The target is a carboxypeptidase regulatory-like domain-containing protein from Dyadobacter, possibly a single domain of it: MRSAQSNSKPPSWSKLMVVLIWPLISLQGCDKLSRTSTVYGRVTEIGGAGVDSIDVTFSAYRSIADEKALIRVTTDKDGNYSGTVDVPKGYGTLTIIIPYSANPKFSKVYRGFEVYVNGDKTNDCCPSKIGGKTQYNFKLYK

The starting binder is an antibody Fv: VH: QITLKESGPTLVKPTQTLTLTCTFSGFSLTTPLVDFSWIRQPPGKALEWLALISFGDYKYNNPSLKSRLTVTKDTSKNQVVLTMTNMDPVDTATYYCARLVYRGKSDYWGQGTLVTVSS VL: DIQMTQSPSSLSTSVGDRVTITCRASQGISNNLAWYQQKPGKAPKLLIYEASMLESGVASRFSGSGSGTDFTFTISSLQPEDVATYFCQQLKNYPLTFGQGTKLEIK

In silico complex, binder last:
């Protein structure tokens, strides 16, 4: 009585092998789960004038008590800022912070700010989309 | 409105495994910068932090109990679950779930559930 | 682990008195400290976060101060409804430990 040990499932493996040669491009197309994240915008006064030299800090969180600081960017002469980071795996949130108390120009001149995400005023500052672009604009008031 | 409610058995025998469920209302478990804690308090005694599961599914257990504790999250049911093995009469306590939000604020707590461990 | 030593363990005083409760951390925690009020049969209620920030809806007679290892919680003028046990908690490192509590009573 011959015990035939089947070596493999040739039809399934043959299809997979042909697909493997072809899918290098498909795997690149399926790699849409990039963690490269951009936050950009402007810091202005209510009247529209840009505010330069304002630091914007990017941080990632695993948990509330487990933060990783990523980068700090600074607004230019027109109040523009932009930062791009790769958010490490296992960090579920990217946040930006304007540390107004640490900037004498900000804390001496301004009492607060309005926040706009992708053009809409928000009270929820400032979680940002991992793997995409988020626009945060700030309007400072005296 | 945000609410949290603990549910599970109120009486457990020594050596048994306790499973407690915290059900959330008024927000999603996928909300960023929101973590979920389990805390207990023996009658008349101090609060003891047990475990936390983060919004990103990282888990942190009290080292004094870590081999006994498992915390999991079911986002489809808006639930966080604590499992505690090998229960003993000294584990008799009120068990709370709480949410921990940005800036270190445990702002909402469940009402608590008393779990008694006895024969 | 960061140990939180809270004192006194109990306190009995009069309506209108100033109440002071302290917590000491076994290592620096910056401002990562919260204060809670717990009335009998109830869950804890957050009063103070980041050592000194008053939670929304909390009476202004409650305050907190300190940074690093030494922290103080104050009730400026004790009211009858303030009878409770008070806890501190550090939020710097896991495990997120509590102080042992201070039971506050009125004479």
């Amino acid at each position: 009585m011959r015990s035939a040990q089947s070596n493999s499932k040739p039809p399934s493996w043959s299809k997979l092998m042909v697909v493997l040669i072809w899918p290098l491009i498909s795997l690149q197309g399926c790699d849409k789960l990039s963690r490269t994240s951009t936050v950009y915008g402007r810091v202005t006064e209510i009247g529209g004038a840009g505010v330069d030299s304002i630091d914007v800090t990017f941080s990632a969180y695993r948990s509330i008590a487990d933060e990783k600081a990523l980068i700090r960017v600074t607004t230019d002469k027109d109040g523009n800022y932009s930062g791009t980071v790769d958010v490490p795996k296992g960090y579920g949130t990217l946040t930006i912070i304007i540390p107004y108390s640490a900037n004498p120009k900000f804390s001496k001149v301004y009492r607060g700010f309005e926040v706009y995400v992708n053009g809409d005023k928000t009270n929820d500052c400032c979680p940002s989309k991992i793997g995409g672009k988020t626009q945060y604009n700030f309007k400072l008031y005296k | 409105q945000i609410t949290l409610k603990e549910s599970g058995p109120t009486l457990v025998k020594p050596t048994q495994t306790l499973t407690l469920t915290c059900t959330f209302s008024g927000f999603s478990l996928t909300t960023p910068l929101v973590d979920f804690s389990w805390i207990r308090q023996p009658p008349g005694k101090a609060l003891e932090w047990l475990a936390l599961i983060s919004f990103g599914d990282y888990k942190y257990n009290n080292p004094s109990l870590k081999s006994r504790l498992t915390v999991t999250k079911d986002t489809s049911k808006n639930q966080v679950v604590l499992t505690m093995t090998n229960m003993d009469p000294v584990d008799t306590a009120t068990y709370y779930c709480a949410r921990l939000v940005y800036r270190g604020k445990s702002d909402y707590w469940g009402q608590g559930t008393l779990v008694t461990v006895s024969s | 682990d960061i140990q939180m030593t809270q004192s006194p363990s109990s306190l009995s005083t009069s309506v209108g008195d100033r109440v002071t409760i302290t917590c000491r951390a076994s290592q620096g925690i910056s401002n990562n400290l919260a204060w809670y009020q717990q009335k009998p049969g109830k869950a804890p209620k957050l009063l103070i976060y980041e050592a000194s920030m008053l939670e929304s809806g909390v009476a202004s007679r409650f305050s907190g101060s300190g940074s690093g290892t030494d922290f103080t919680f104050t009730i400026s003028s004790l009211q009858p409804e303030d009878v409770a046990t008070y806890f501190c908690q550090q939020l710097k490192n896991y495990p997120l430990t509590f102080g042992q509590g201070t039971k506050l009573e009125i004479k």

Numbering is sequential along each chain, and residues without a heavy-chain or light-chain label belong to the target. The site centres on Tyr61 to Ala65, where a strand runs into a loop. All three heavy-chain CDRs and light-chain Tyr94 meet this segment, with further contacts at Gly90, Thr93 and Pro127. Every structure and outcome below is a computed prediction, untested by experiment.

## Round 1: heavy-chain D35W

Heavy-chain Asp35, in CDR-H1, lies against Ser63 and Ile64 and hydrogen-bonds to the Ile64 backbone. Set against the starting design, the D35W variant shows inferior predicted binding. No reliable pose emerges, but the indole is probably too bulky and cannot accept that bond.

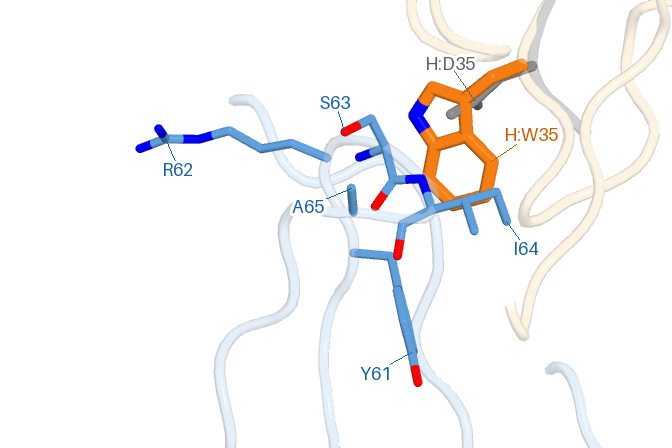
Heavy-chain D35W overlaid on the earlier pose, with the old side chain gray, the new one orange and target Tyr61 to Ala65 blue. These views use one predicted model apiece and draw its polar contacts as dashes; the text follows the consensus of the predictions, so the two can differ.

## Round 2: heavy-chain D35T

D35T replaces the same backbone-bonding aspartate with a small, neutral residue. In its presence, modelled binding appears diminished. The pose is again uncertain; a hydroxyl may be a poor substitute for the carboxylate.

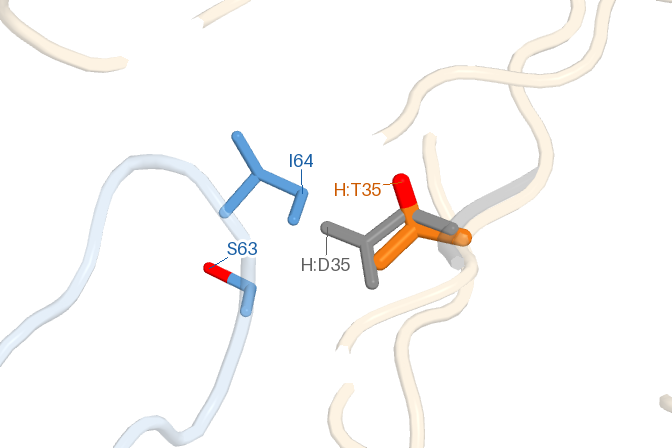
Heavy-chain D35T overlaid on the earlier pose beside Ser63 and Ile64.

## Round 3: heavy-chain S54Y/light-chain Y94L

Heavy-chain Ser54 hydrogen-bonds to the Arg62 backbone and touches Ser63, while light-chain Tyr94 hydrogen-bonds to Ser63 and touches Ala65. Compared with the working design, S54Y/Y94L is predicted to reduce affinity. Both bonds may be lost, but the pose is unresolved and neither change can be singled out.

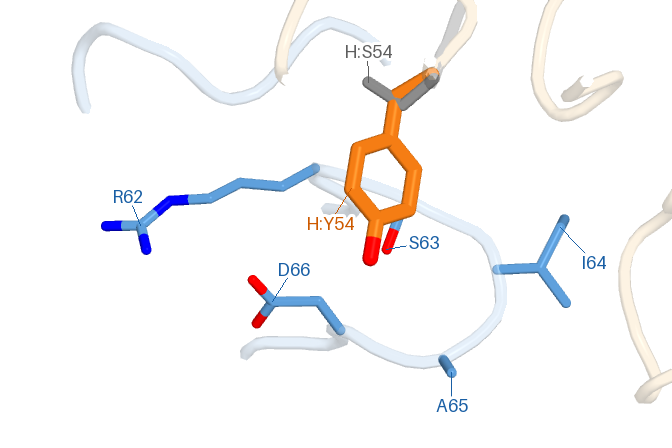
Heavy-chain S54Y overlaid on the earlier pose beside Arg62 to Asp66.

## Round 4: heavy-chain S54H

S54H alters only the CDR-H2 serine that meets Arg62 and Ser63. Following this change, the target is expected to be bound less well. The model settles on no dependable pose, perhaps because a ring crowds the strand.

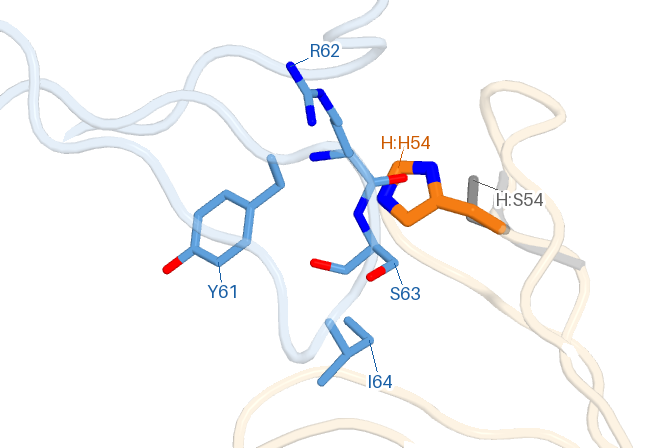
Heavy-chain S54H overlaid on the earlier pose beside Tyr61 to Ile64.

## Round 5: heavy-chain S54Q

S54Q offers the Arg62 backbone a flexible amide in place of the serine hydroxyl. It is computed to be unfavorable for binding. The pose remains uncertain, but together with histidine this suggests that only a short side chain fits.

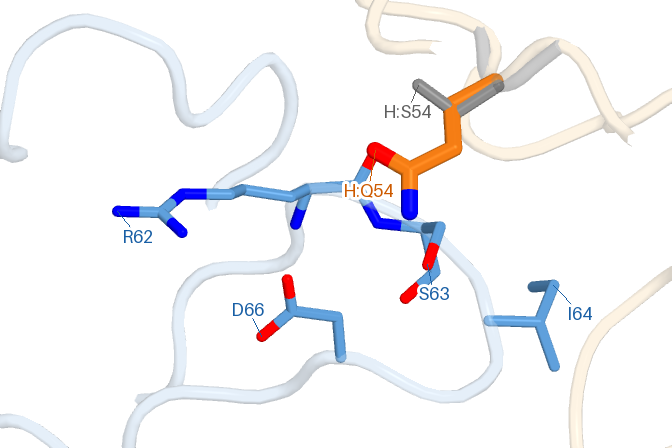
Heavy-chain S54Q overlaid on the earlier pose beside Arg62, Ser63, Ile64 and Asp66.

## Round 6: heavy-chain V101L

Heavy-chain Val101, in CDR-H3, only grazes Ile64. Set against the working design, V101L shows far superior predicted binding and is carried forward.

Leucine also only grazes Ile64, so its own contacts do not explain the gain. Elsewhere, heavy-chain Leu33 reaches Cys126 and Pro127, and heavy-chain Asp35 adds a hydrogen bond to Tyr61. Both lose packing against Ile64, and heavy-chain Phe55 leaves Ser63. The benefit may come from a subtle reseating of the antibody.

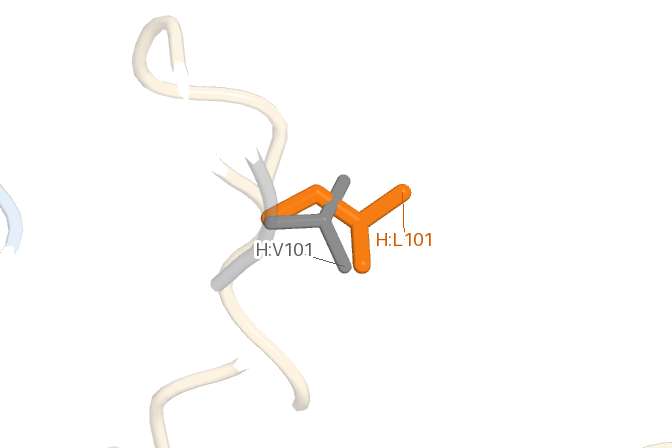
Heavy-chain V101L, with the old binder overlaid on the new pose and no target residue close enough to draw.

## Round 7: heavy-chain R103Y

Heavy-chain Arg103 rests on Ile97. With R103Y present, modelled binding appears unaffected, and the working design stands. Tyrosine adds contacts with Ile98, Tyr100 and Phe113 and a hydrogen bond to the Ile98 backbone, while light-chain Tyr49 meets Tyr100. However, heavy-chain Tyr102 loses its packing against Tyr61 and Thr95, which may cancel these gains.

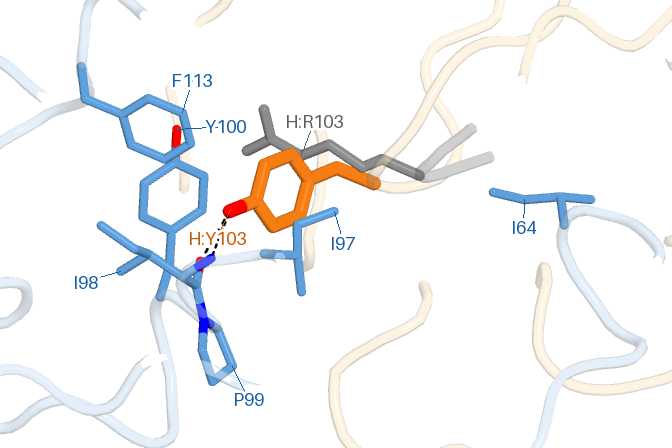
Heavy-chain R103Y beside Ile97 to Tyr100 and Phe113.

## Round 8: heavy-chain L100I/light-chain N31S

Heavy-chain Leu100 contacts Ile64, and light-chain Asn31 hydrogen-bonds to Ser101. L100I/N31S is predicted to enhance affinity over the working design, and both changes are kept. Each new residue merely brushes the former partner, so the contacts neither explain the improvement nor show which change is responsible.

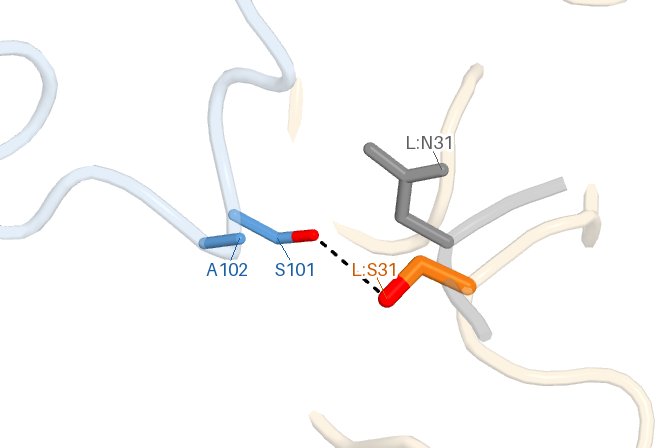
Light-chain N31S beside Ser101 and Ala102.

## Round 9: heavy-chain Y102L

Heavy-chain Tyr102 lies across Tyr61, Thr95 and Ile97 and hydrogen-bonds to Glu67. Following Y102L, the target is expected to be bound more weakly. Leucine loses Thr95 and Glu67, although heavy-chain Ile100 gains packing against Ile64. The longer, flatter tyrosine probably spans these strands better.

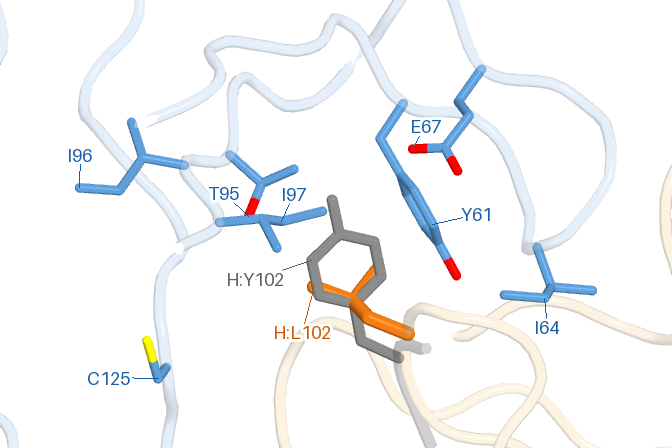
Heavy-chain Y102L among Tyr61, Glu67, Thr95 and Ile97.

## Round 10: heavy-chain R103Y

The arginine resting on Ile97 is again changed to tyrosine, now alongside the round 8 changes. R103Y is computed to be favorable for binding and joins the working design.

Tyrosine makes the same contacts as in round 7, but heavy-chain Tyr102 now keeps its packing. Light-chain Tyr49 and light-chain Glu50 close against Tyr100, and heavy-chain Ile100 against Ile64. The round 8 pair seems to let both tyrosines engage at once, illustrating how a change's value can depend on its background.

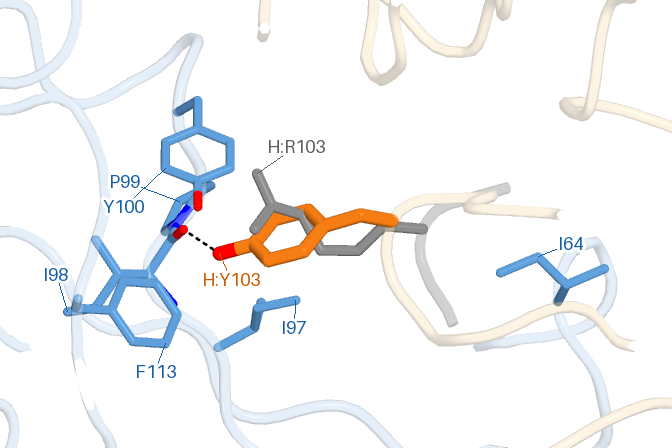
Heavy-chain R103Y beside Ile64, Ile97 to Tyr100 and Phe113.

## Round 11: heavy-chain G56D

Heavy-chain Gly56, in CDR-H2, has no persistent target contact. The G56D variant is indistinguishable from the working design in predicted binding and is not adopted. Aspartate just reaches Gly92, probably too peripherally to matter.

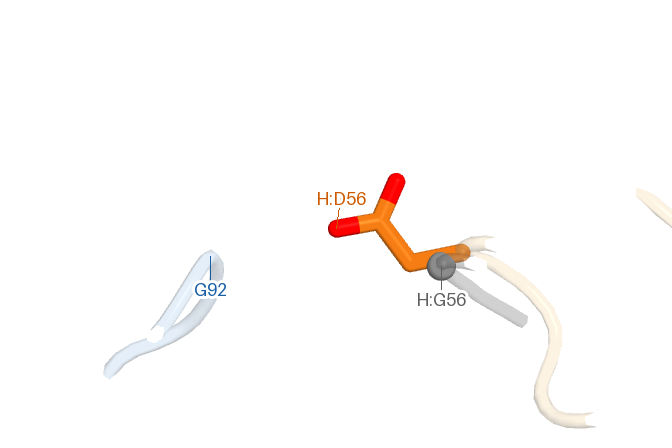
Heavy-chain G56D beside Gly92.

## Round 12: heavy-chain L101T

Heavy-chain Leu101 makes only glancing contact with Ile64. In the presence of L101T, modelled binding appears unchanged, and leucine stays. Threonine's contact is equally marginal. Since it resembles valine in size and branching, neither property readily explains round 6.

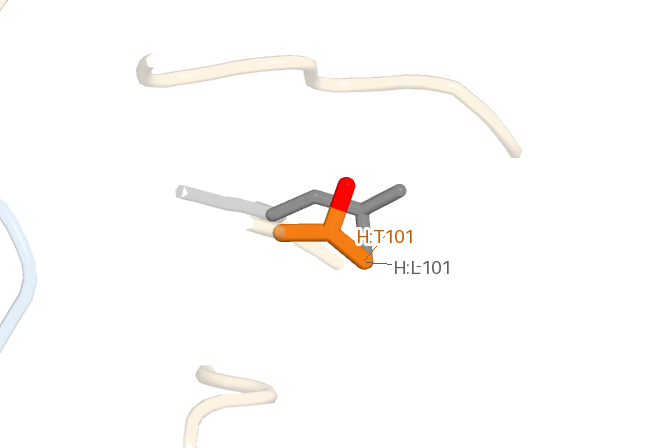
Heavy-chain L101T, with no target residue close enough to draw.

## Round 13: light-chain K92M

Light-chain Lys92, in CDR-L3, scarcely meets Ala65. K92M is predicted to reduce affinity relative to the working design. Methionine touches Ala65 just as lightly, so contacts give no explanation, though the lost charge may matter.

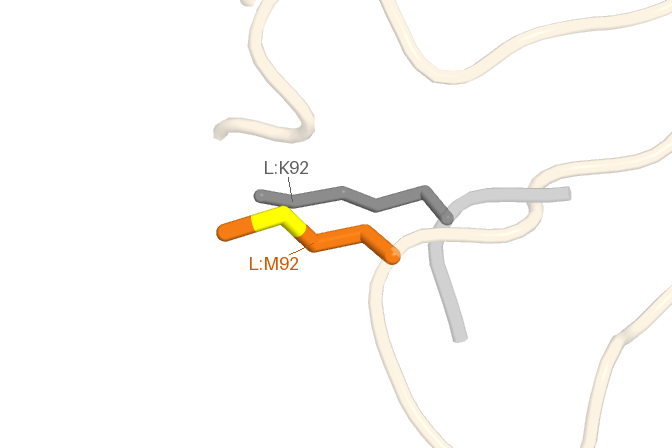
Light-chain K92M, with no target residue near enough to show.

## Round 14: heavy-chain L33V/light-chain M53R

Heavy-chain Leu33 sits among Tyr61, Thr93, Thr95, Cys126 and Pro127, while light-chain Met53 leans on Tyr100. Following L33V/M53R, the target is expected to be bound far less well.

Valine only skims Thr93 and Pro127, and arginine hardly reaches Phe113. The pose shifts: heavy-chain Asp35 leaves Ser63, and heavy-chain Tyr103 loses Tyr100 and its Ile98 hydrogen bond. Poorer hydrophobic packing at either changed position could be responsible.

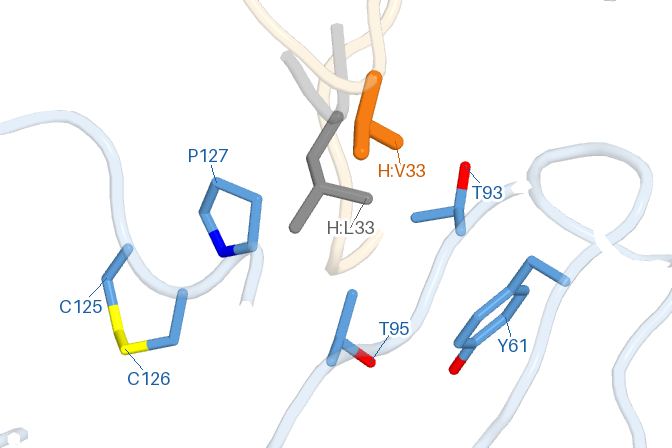
Heavy-chain L33V among Tyr61, Thr93, Thr95 and Cys125 to Pro127.

## Round 15: light-chain M53W

M53W enlarges the CDR-L2 methionine that contacts Tyr100. It is computed to be unfavorable for binding. Tryptophan keeps Tyr100 and adds Phe106, Arg111, Gly112 and Phe113, but heavy-chain Tyr103, light-chain Tyr49 and light-chain Glu50 all lose Tyr100. The large ring apparently displaces better contacts than it makes.

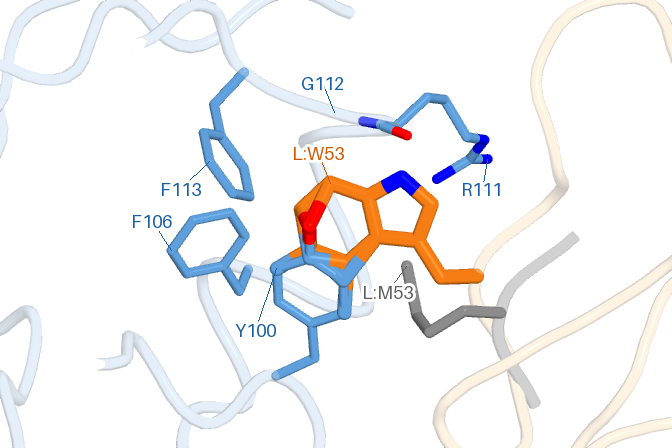
Light-chain M53W beside Tyr100, Phe106 and Arg111 to Phe113.

## Round 16: heavy-chain Y103I

Heavy-chain Tyr103 contacts Ile97, Ile98, Tyr100 and Phe113 and bonds to the Ile98 backbone. Set against the working design, Y103I shows far inferior predicted binding. Isoleucine only brushes Ile64 and Ile97, and light-chain Glu50 loses Tyr100. A short side chain without a hydroxyl probably cannot engage this patch.

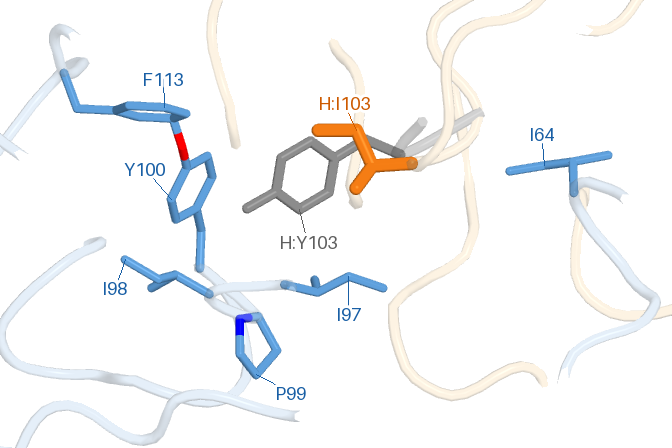
Heavy-chain Y103I beside Ile64, Ile97 to Tyr100 and Phe113.

## Round 17: heavy-chain D35G

Heavy-chain Asp35 now touches Ser63 and hydrogen-bonds to Tyr61 and the Ile64 backbone. With D35G, modelled binding appears greatly diminished, and no reliable pose results. Because glycine adds no bulk, loss of the carboxylate is the likeliest cause shared by all the substitutions here.

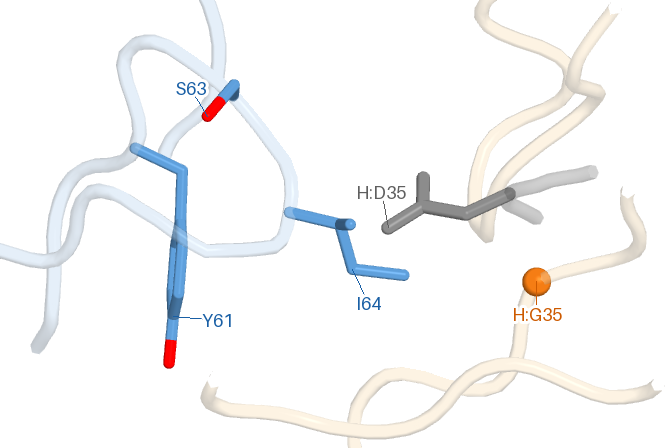
Heavy-chain D35G beside Tyr61, Ser63 and Ile64.

## The resulting design

The best design carries heavy-chain L100I/V101L/R103Y and light-chain N31S. Its interface is modelled with confidence, and it is predicted to bind far better than the starting design.

Its sequence is: VH: QITLKESGPTLVKPTQTLTLTCTFSGFSLTTPLVDFSWIRQPPGKALEWLALISFGDYKYNNPSLKSRLTVTKDTSKNQVVLTMTNMDPVDTATYYCARILYYGKSDYWGQGTLVTVSS VL: DIQMTQSPSSLSTSVGDRVTITCRASQGISSNLAWYQQKPGKAPKLLIYEASMLESGVASRFSGSGSGTDFTFTISSLQPEDVATYFCQQLKNYPLTFGQGTKLEIK

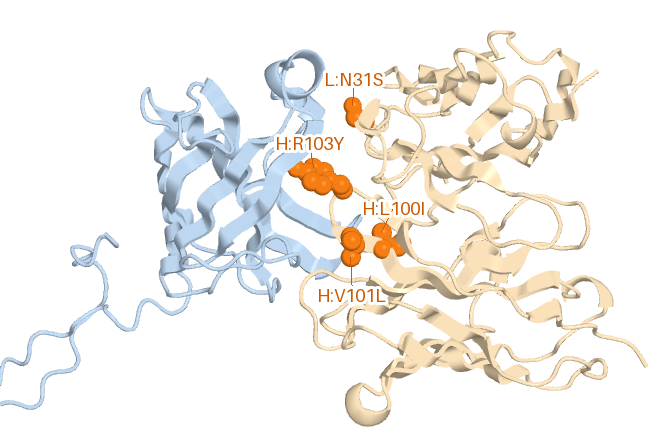
The final complex, with the target pale blue, the binder pale orange and side chains that differ from the start as orange spheres.

Along Tyr61 to Ala65, the predictions favor short polar side chains that bond to the target backbone: aspartate at heavy-chain 35 and serine at heavy-chain 54. Tyrosines at heavy-chain 58 and 60 and light-chain 94 add surrounding hydrogen bonds.

Across the neighbouring surface, they favor leucine at heavy-chain 33, between Tyr61 and Pro127, and tyrosines at heavy-chain 102 and 103. The latter bonds to the Ile98 backbone and shares Tyr100 with light-chain residues 49, 50 and 53, where methionine is preferred to tryptophan. For less evident reasons, they also favor leucine or threonine at heavy-chain 101, lysine at light-chain 92, and heavy-chain Ile100 paired with light-chain Ser31.

The predictions argue against removing the heavy-chain 35 carboxylate, enlarging heavy-chain 54, making either of these CDR-H3 tyrosines aliphatic, or gaining new contacts at the expense of the packing around Tyr100.